# Nanobody variants against an EFTu/EF1A C-terminal domain-containing protein

The surface covered by the nanobody was a patch of β-strands and adjoining loops, where aliphatic and aromatic side chains lay among small polar and charged ones. It belonged to a protein containing a translation elongation factor EFTu/EF1A C-terminal domain.

Target sequence: MKKIAGVSLYFLTEAEGGQKGLITEDFSTPVVFDVDQDLRFGLWSVVVKLHCKPSELRQAQGELYYLFHDSTEVPHHLLEPGNTFSLKTNRTIAKGRIESIIEK

Starting nanobody: QVQLVESGGALVQPGGSLRLSCAASGFTFSKSPMRWYRQAPGKEREWVAGIDPYGSDKKYEDSVKGRFTISRDDARNTVYLQMNSLKPEDTAVYYCAKLDMSGSDLTPDYWGQGTQVTVSS

A model of the two together, with the target as the first chain:
């Protein structure tokens, strides 16, 4: 079962520790939820589909779902409205919040 | 044009090991998550393992966890599946798969031809 969340995002600047350049296309990266910073449910990647390019204030709206949603271990419960998260590679590239849920 | 070519399937004894390869072309491999699926005769195709574009997030179906390892080589545009401690229930055709992130359908939309793995005494 695939669970899709509507999200709002802020893409960190290089000065804030973010990556060089601005992401303008759909992408996939690990996610860390603020309620699970110790990764008690493991490290999991998400696919992020942007509705539009980020604004000049580095903000975007989009949709997010777990990359490996076929796994029985995927922590679907973390996709809950109000939960905040960081999108991470070797650094935090964006911060976000779950705004809504579209279960399919 | 997306192409995925699996290789390395063979007949092996229980407890044996095998390394599958999937050569990819026609897309930006380094930005693409990759997955392995398998299908046994008379069964539905099932997910086996997946790897994110960075190689930092690797996930496995429960029955293969601890025995199978997925990896990728972006310089060679190749994803691998190292299969250890093989069991008769691992007998299947193995497919590598690419997720089409540009569409609204979140299931993989391209599969290779597959490579047969047979585990029998």
């Amino acid at each position: 079962m695939k669970k899709i969340a509507g999200v709002s995002l802020y893409f960190l600047t290089e000065a804030e520790g973010g990556q060089k350049g601005l992401i303008t296309e759909d992408f996939s990266t690990p996610v860390v939820f603020d309620v699970d910073q110790d990764l008690r449910f493991g490290l999991w990647s998400v696919v992020v589909k942007l509705h539009c390019k980020p604004s000049e204030l580095r903000q975007a709206q989009g949709e997010l779902y777990y990359l490996f949603h076929d796994s029985t271990e995927v922590p679907h419960h973390l996709l809950e409205p109000g939960n905040t998260f960081s999108l991470k590679t070797n650094r935090t590239i964006a911060k976000g919040r779950i705004e809504s849920i579209i279960e399919k | 044009q997306v192409q995925l070519v699996e290789s390395g399937g063979a007949l092996v004894q229980p407890g044996g090991s095998l390394r599958l390869s999937c050569a990819a072309s026609g897309f930006t491999f380094s930005k693409s998550p990759m997955r392995w699926y398998r299908q046994a005769p008379g069964k539905e195709r099932e997910w086996v393992a997946g790897i994110d574009p960075y190689g930092s997030d690797k996930k496995y179906e429960d029955s293969v966890k601890g025995r199978f390892t997925i990896s990728r080589d972006d310089a060679r545009n190749t994803v691998y599946l190292q299969m250890n401690s093989l069991k008769p229930e691992d007998t299947a055709v193995y497919y590598c798969a690419k997720l089409d992130m540009s569409g609204s359908d979140l299931t993989p939309d391209y599969w290779g031809q597959g490579t047969q793995v047979t585990v029998s005494s």

None of these binders was made or assayed, and all structures and effects on binding were computed. Each candidate was built from, and compared with, the best design up to that point, called the template. Residues are numbered sequentially along each chain, without an antibody numbering scheme.

Candidate 1. D52V/S102A removed a carboxylate from the binder's CDR2 and a hydroxyl from its CDR3. The starting nanobody had no reliable placement on the target, so neither residue had known partners. The predicted verdict was that binding worsened. The variant could not be placed either, and the shares of the two mutations could not be separated.

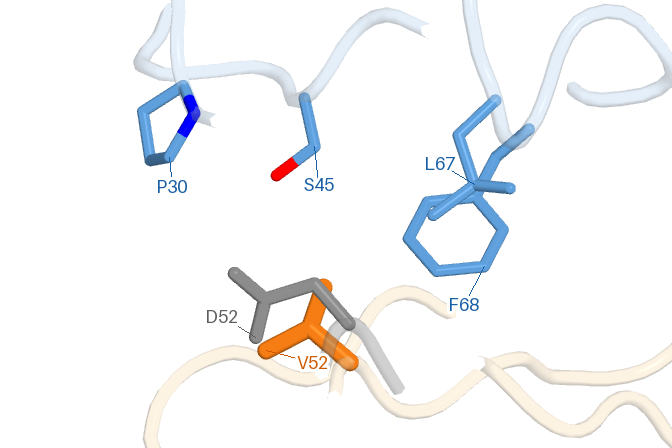
D52V near target Pro30, Ser45, Leu67 and Phe68, with the old side chain gray, the new one orange and target residues blue. Only one of the repeated predictions is pictured each time, with dashes for its possible hydrogen bonds; the text counts only contacts that most of the models share.

Candidate 2. K59F exchanged a flexible, positively charged CDR2 side chain, whose contacts were undefined, for an aromatic ring. Modelled engagement of the target waned. No dependable arrangement emerged to explain the loss, and the binder kept Lys59.

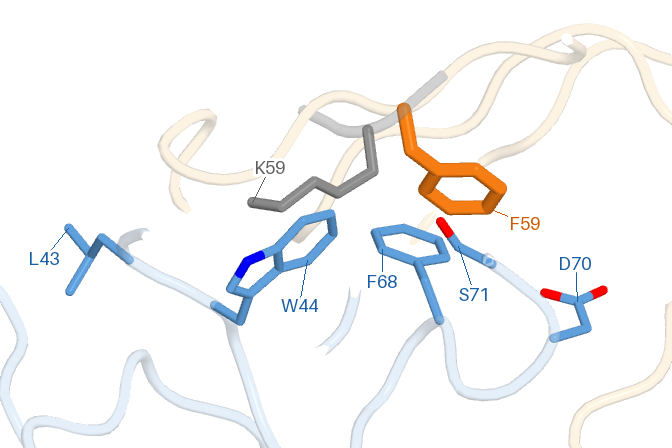
K59F with target Leu43, Trp44, Phe68, Asp70 and Ser71.

Candidate 3. D52T replaced the binder's Asp52, still without assigned partners, with a neutral, branched residue able to form hydrogen bonds. On this prediction, the mutation would make binding weaker. The geometry stayed uncertain, but the result suggested that a hydroxyl was no substitute for the carboxylate.

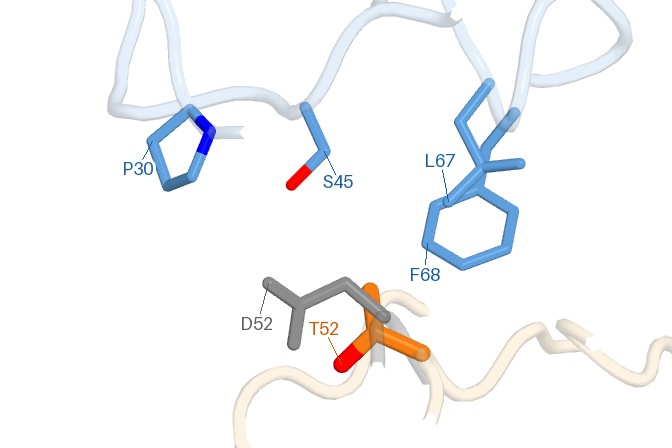
D52T with target Pro30, Ser45, Leu67 and Phe68.

Candidate 4. D57L turned another CDR2 aspartate of unknown contacts into a hydrophobic residue of similar shape. The computed effect on binding was about neutral. With neither complex well defined, this tolerance had no structural explanation, and the template stayed the same.

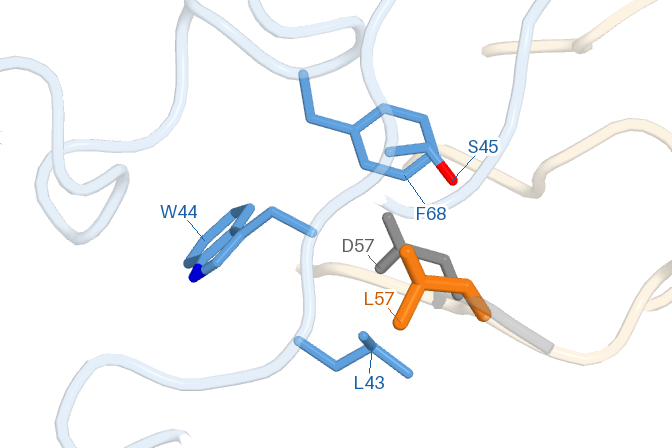
D57L with target Leu43, Trp44, Ser45 and Phe68.

Candidate 5. L106W put a bulky indole in place of a CDR3 leucine whose neighbours on the target were unresolved. Relative to the template, it made the predicted interaction weaker. The variant found no trustworthy orientation, so the cause remained open.

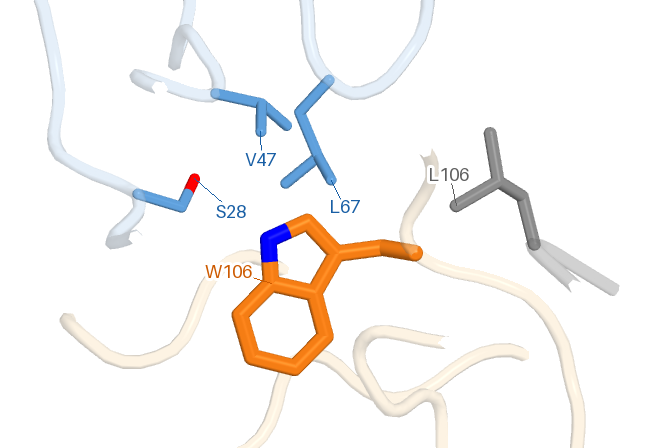
L106W with target Ser28, Val47 and Leu67, the old binder laid onto the new pose.

Candidate 6. D57Y introduced a phenol ring at the binder's Asp57, again with no established contacts for comparison. It left the modelled hold on the target looser. Tyrosine may have been too large where leucine had been tolerated, although the placement was too uncertain to confirm this.

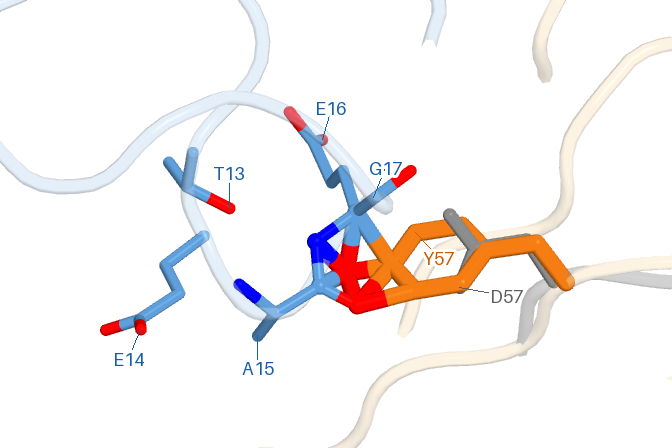
D57Y with target Thr13, Glu14, Ala15, Glu16 and Gly17, the old binder laid onto the new pose.

Candidate 7. S104D added a negative charge to CDR3, at a serine with no assignable partners. The verdict was that predicted binding improved greatly. The nanobody now took a well-defined position, with the backbone of its Asp104 hydrogen-bonded to target Lys2. A backbone bond does not require aspartate, so attraction between the carboxylate and nearby target lysines was a plausible further cause. This candidate became the template.

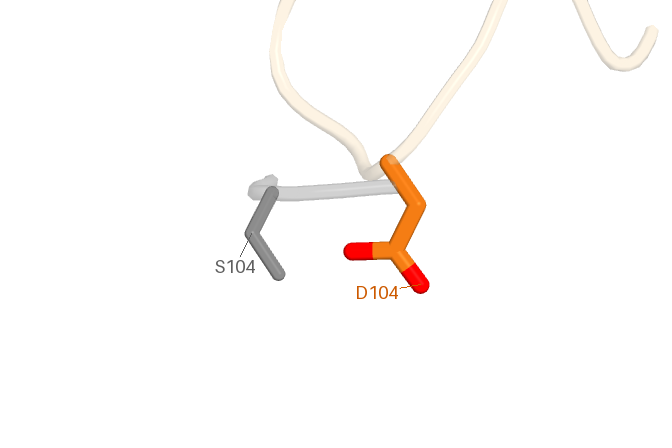
S104D, with no target residue close enough to be drawn.

Candidate 8. D52W/S56Y brought two large aromatics into CDR2. In the template, Asp52 rested against target Ser45 and hydrogen-bonded to it, while Ser56 only grazed target Pro30 and Leu43. Predicted engagement waned sharply, and the defined binding mode was lost. Tryptophan probably fitted poorly at a small polar contact, but the pair did not isolate either mutation.

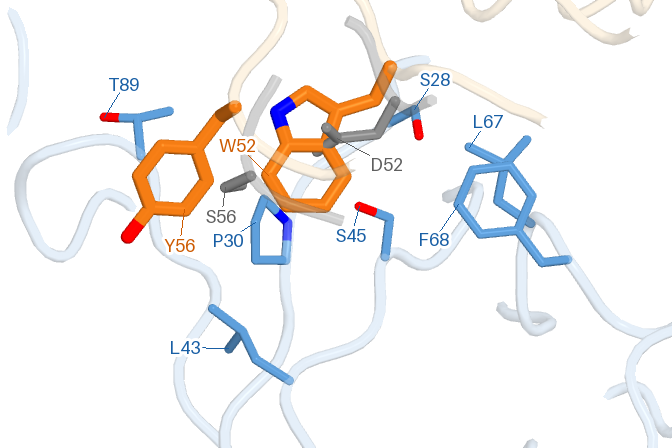
D52W/S56Y with target Ser28, Pro30, Leu43, Ser45, Leu67, Phe68 and Thr89.

Candidate 9. D105Y/L106M altered adjacent CDR3 residues. Asp105 had brushed target Lys2 and His69, and Leu106 had lain against target Leu67, Phe68 and His69. On this prediction, the pair would make binding much weaker. Tyr105 met target Ile4, Lys49 and Tyr65 and bonded through its backbone to Lys2, but Met106 had no lasting partner. The binder's Arg35 lost its packing with target Phe68 and its salt bridge to Asp70. New contacts from binder Arg35, Trp47 and Asp57 apparently failed to compensate in a shifted interface.

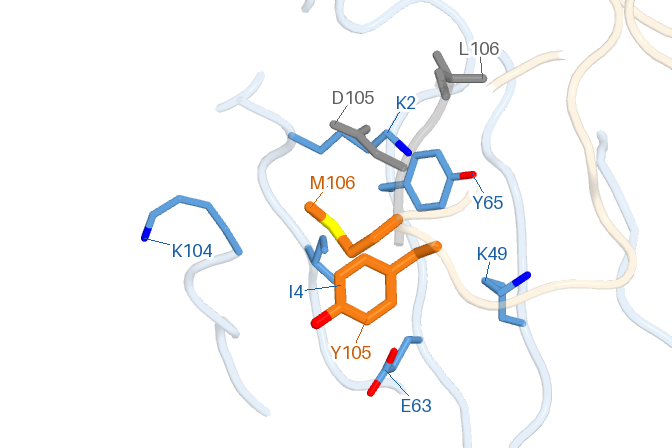
D105Y/L106M with target Lys2, Ile4, Lys49, Glu63, Tyr65 and Lys104, the old binder laid onto the new pose.

Candidate 10. D52A cut the binder's Asp52, the hydrogen-bond partner of target Ser45, back to a methyl group. The computed effect on binding was strongly negative, and the nanobody could no longer be placed reliably. Since alanine could hardly cause crowding, the missing polar interaction was the likely reason.

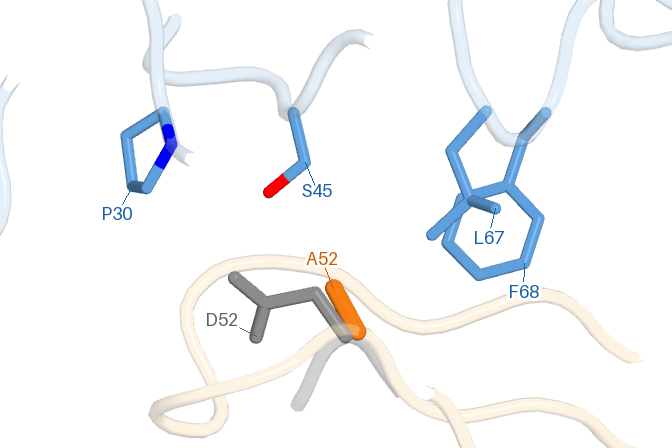
D52A with target Pro30, Ser45, Leu67 and Phe68.

Candidate 11. M101I substituted a branched side chain for a CDR3 methionine that touched target Val47 and bonded through its backbone to target Lys49. Relative to the template, the predicted interaction became stronger. Ile101 lacked that hydrogen bond but kept Val47 and added target Phe27 and Ser28. A compact, less flexible hydrophobe seemed to suit these strand residues, and the mutation was carried forward.

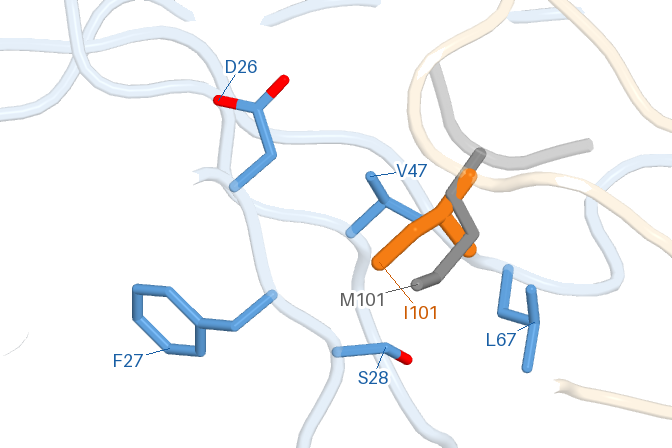
M101I with target Asp26, Phe27, Ser28, Val47 and Leu67.

Candidate 12. D52V, now made alone, placed a branched hydrocarbon where the binder's aspartate bonded to target Ser45. It left the modelled hold far looser, with no settled orientation. Valine is close to aspartate in size, so filling the space was apparently insufficient without the carboxylate.

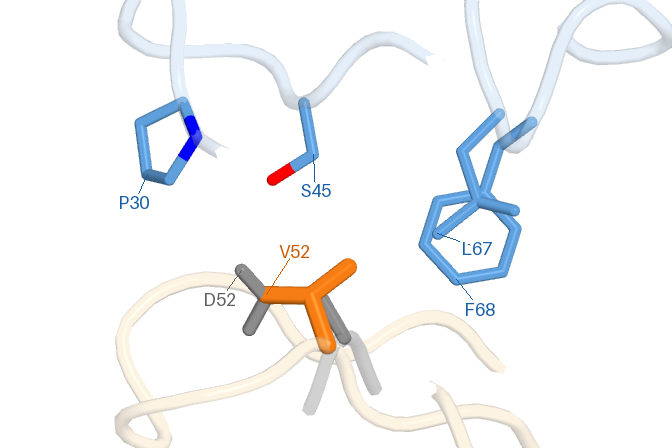
D52V with target Pro30, Ser45, Leu67 and Phe68.

Candidate 13. P53Q/S56F changed two CDR2 residues that made only glancing contact, Pro53 with target Ser28 and Ser56 with target Pro30 and Leu43. The computed verdict was that binding improved. Gln53 still only skimmed Ser28, whereas Phe56 lay against target Pro30, Leu43 and Thr89. The binder's Asp52 lost its packing with target Ser45 but kept the hydrogen bond. Covering a largely nonpolar patch with the ring was a plausible source of the gain, although neither mutation was tried alone. Both entered the template.

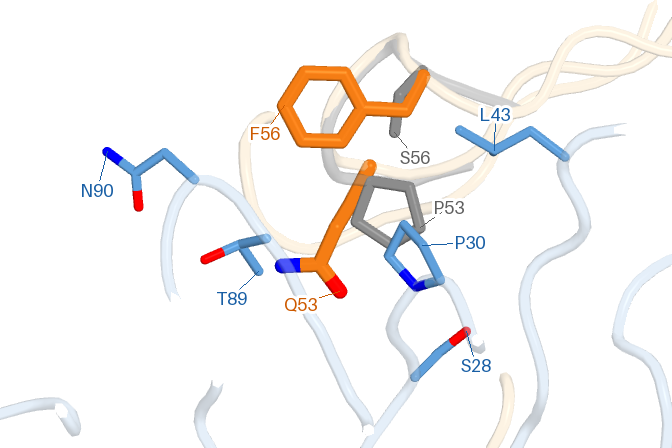
P53Q/S56F with target Ser28, Pro30, Leu43, Thr89 and Asn90.

Candidate 14. P33F enlarged a CDR1 proline that sat against target Leu67. Engagement of the target was predicted to wane. Phe33 kept that contact and reached target Ser28, but the binder's Ile101 lost its own contact with that serine. The ring may have competed for space already well used, or the loop may have needed the rigidity of proline.

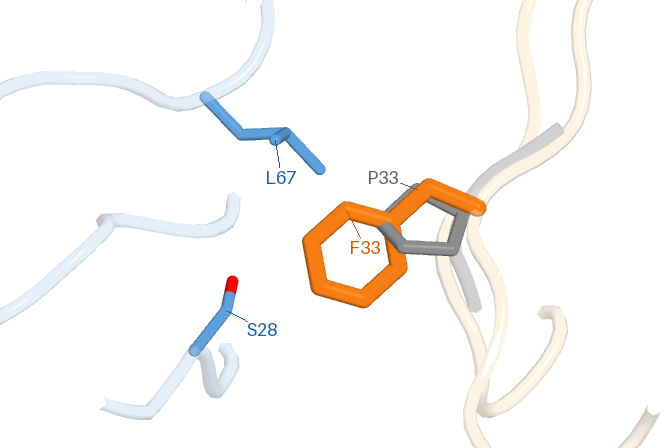
P33F with target Ser28 and Leu67.

Candidate 15. D52E preserved the charge of the binder residue bonded to target Ser45 and lengthened it by one methylene. On this prediction, binding would be weaker. Glu52 pressed against target Pro30 and Ser45 without the hydrogen bond. Binder Asp57 gained a bond to Ser45 and binder Trp47 reached target Ser71, but binder Tyr54 came away from Pro30. Length therefore seemed to matter along with charge.

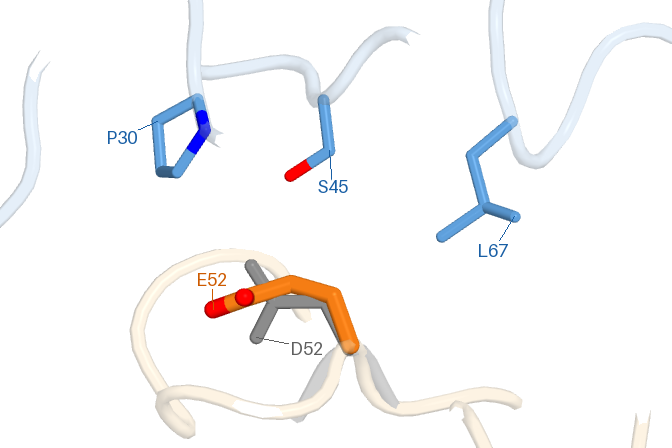
D52E with target Pro30, Ser45 and Leu67.

Candidate 16. L106K placed a positive charge at the CDR3 leucine, which in this template leaned on target His69 and Asp70. The expected effect on binding was strongly negative. Lys106 formed no persistent contact, even with the acidic Asp70. Binder Trp47, Gln53 and Asp57 gained contacts with target Ser71, Ser28 and Ser45, respectively, but these presumably could not replace the packing of leucine.

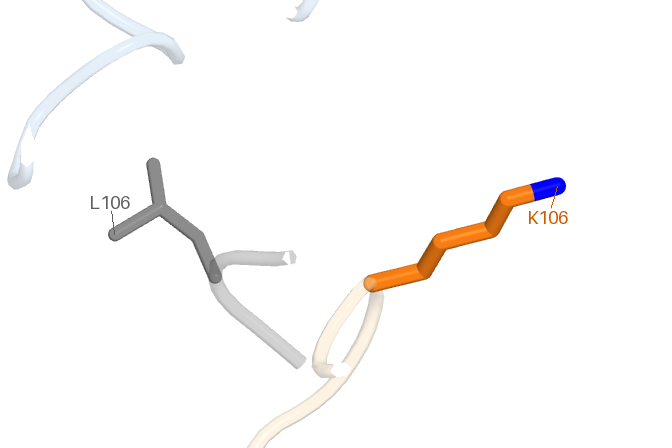
L106K, the old binder laid onto the new pose, with no target residue close enough to be drawn.

Candidate 17. K58T shortened and neutralized a CDR2 lysine that had no regular partner on the target. Relative to the template, the modelled interaction was neither appreciably stronger nor weaker. Thr58 was equally uninvolved, which probably explained the indifference. The mutation was not retained.

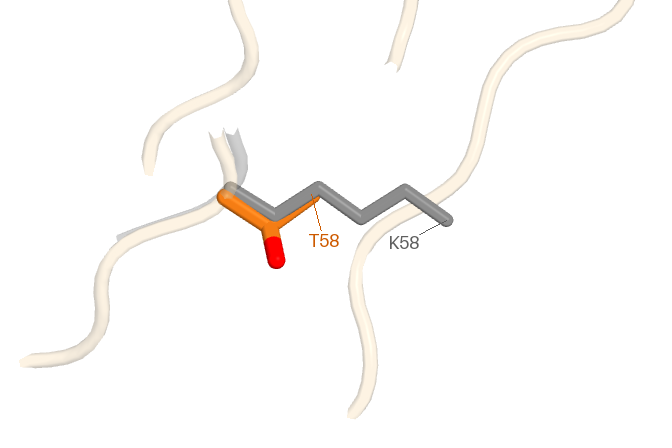
K58T, with no target residue close enough to be drawn.

Candidate 18. K59F/I101W introduced aromatics into CDR2 and CDR3. Lys59 had hydrogen-bonded to the backbone of target Leu43 and lain along target Trp44 and Phe68, while Ile101 had covered target Phe27, Ser28 and Val47. The pair left the predicted hold much looser, and no credible binding mode remained. Phenylalanine could not supply the lysine's hydrogen bond and had been unfavorable alone in candidate 2. Whether tryptophan added to the damage was unresolved.

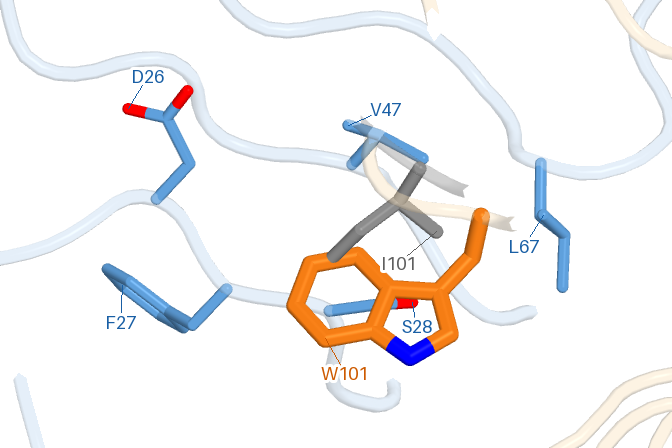
I101W with target Asp26, Phe27, Ser28, Val47 and Leu67.

Candidate 19. D57S shortened a CDR2 aspartate that nestled against target Trp44, Ser45 and Phe68 and bonded to the Ser45 backbone. The predicted verdict was that binding worsened. Ser57 kept Trp44 and bonded to the backbone of target Leu43 instead, while binder Asp52 regained its packing with Ser45. Serine probably filled the site less well, a reading consistent with the earlier tolerance of aspartate-shaped leucine, though that came on a poorly defined template.

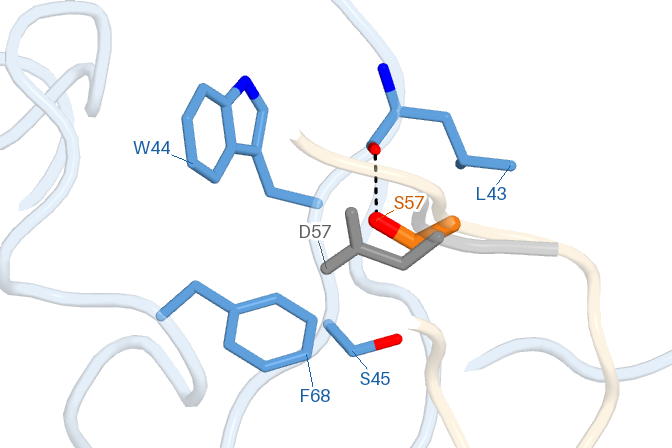
D57S with target Leu43, Trp44, Ser45 and Phe68.

The best design overall was candidate 13, which carried P53Q/S56F/M101I/S104D. It was predicted to bind far better than the starting nanobody, through a well-defined interface.

Final nanobody: QVQLVESGGALVQPGGSLRLSCAASGFTFSKSPMRWYRQAPGKEREWVAGIDQYGFDKKYEDSVKGRFTISRDDARNTVYLQMNSLKPEDTAVYYCAKLDISGDDLTPDYWGQGTQVTVSS

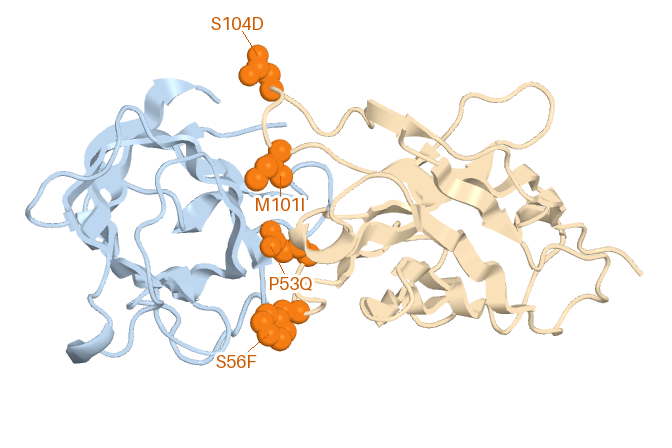
The whole final complex, with the target pale blue, the binder pale orange and side chains that differ from the start as orange spheres.

In CDR3, the predictions favored aspartate at position 104, which gave the largest gain and, in the final complex, formed a salt bridge with target Lys49 besides its backbone bond to Lys2. They also favored medium-sized aliphatic residues on either side, with Ile101 on target Phe27, Ser28 and Val47, and Leu106 on target His69 and Asp70.

In CDR2, they favored a closely fitted polar group of residues: Asp52 bonded to target Ser45, with Asp57 and Lys59 bonded to the target backbone beside Trp44 and Phe68. Next to these, the binder's aromatic Tyr54 and Phe56, the latter introduced together with Gln53, covered target Pro30 and Thr89. In CDR1, Pro33 rested on target Leu67 and Arg35 paired with target Asp70, while framework Asp62 and Lys65, never varied, reached target Thr72 and Glu73.

The predictions argued against every replacement tried for binder Asp52, even glutamate, as well as phenylalanine at 33 or 59, serine or tyrosine at 57, and lysine or tryptophan at 106. Across the series, they favored adding charge or packing while the bond from binder Asp52 and the contacts of binder Leu106 stayed in place.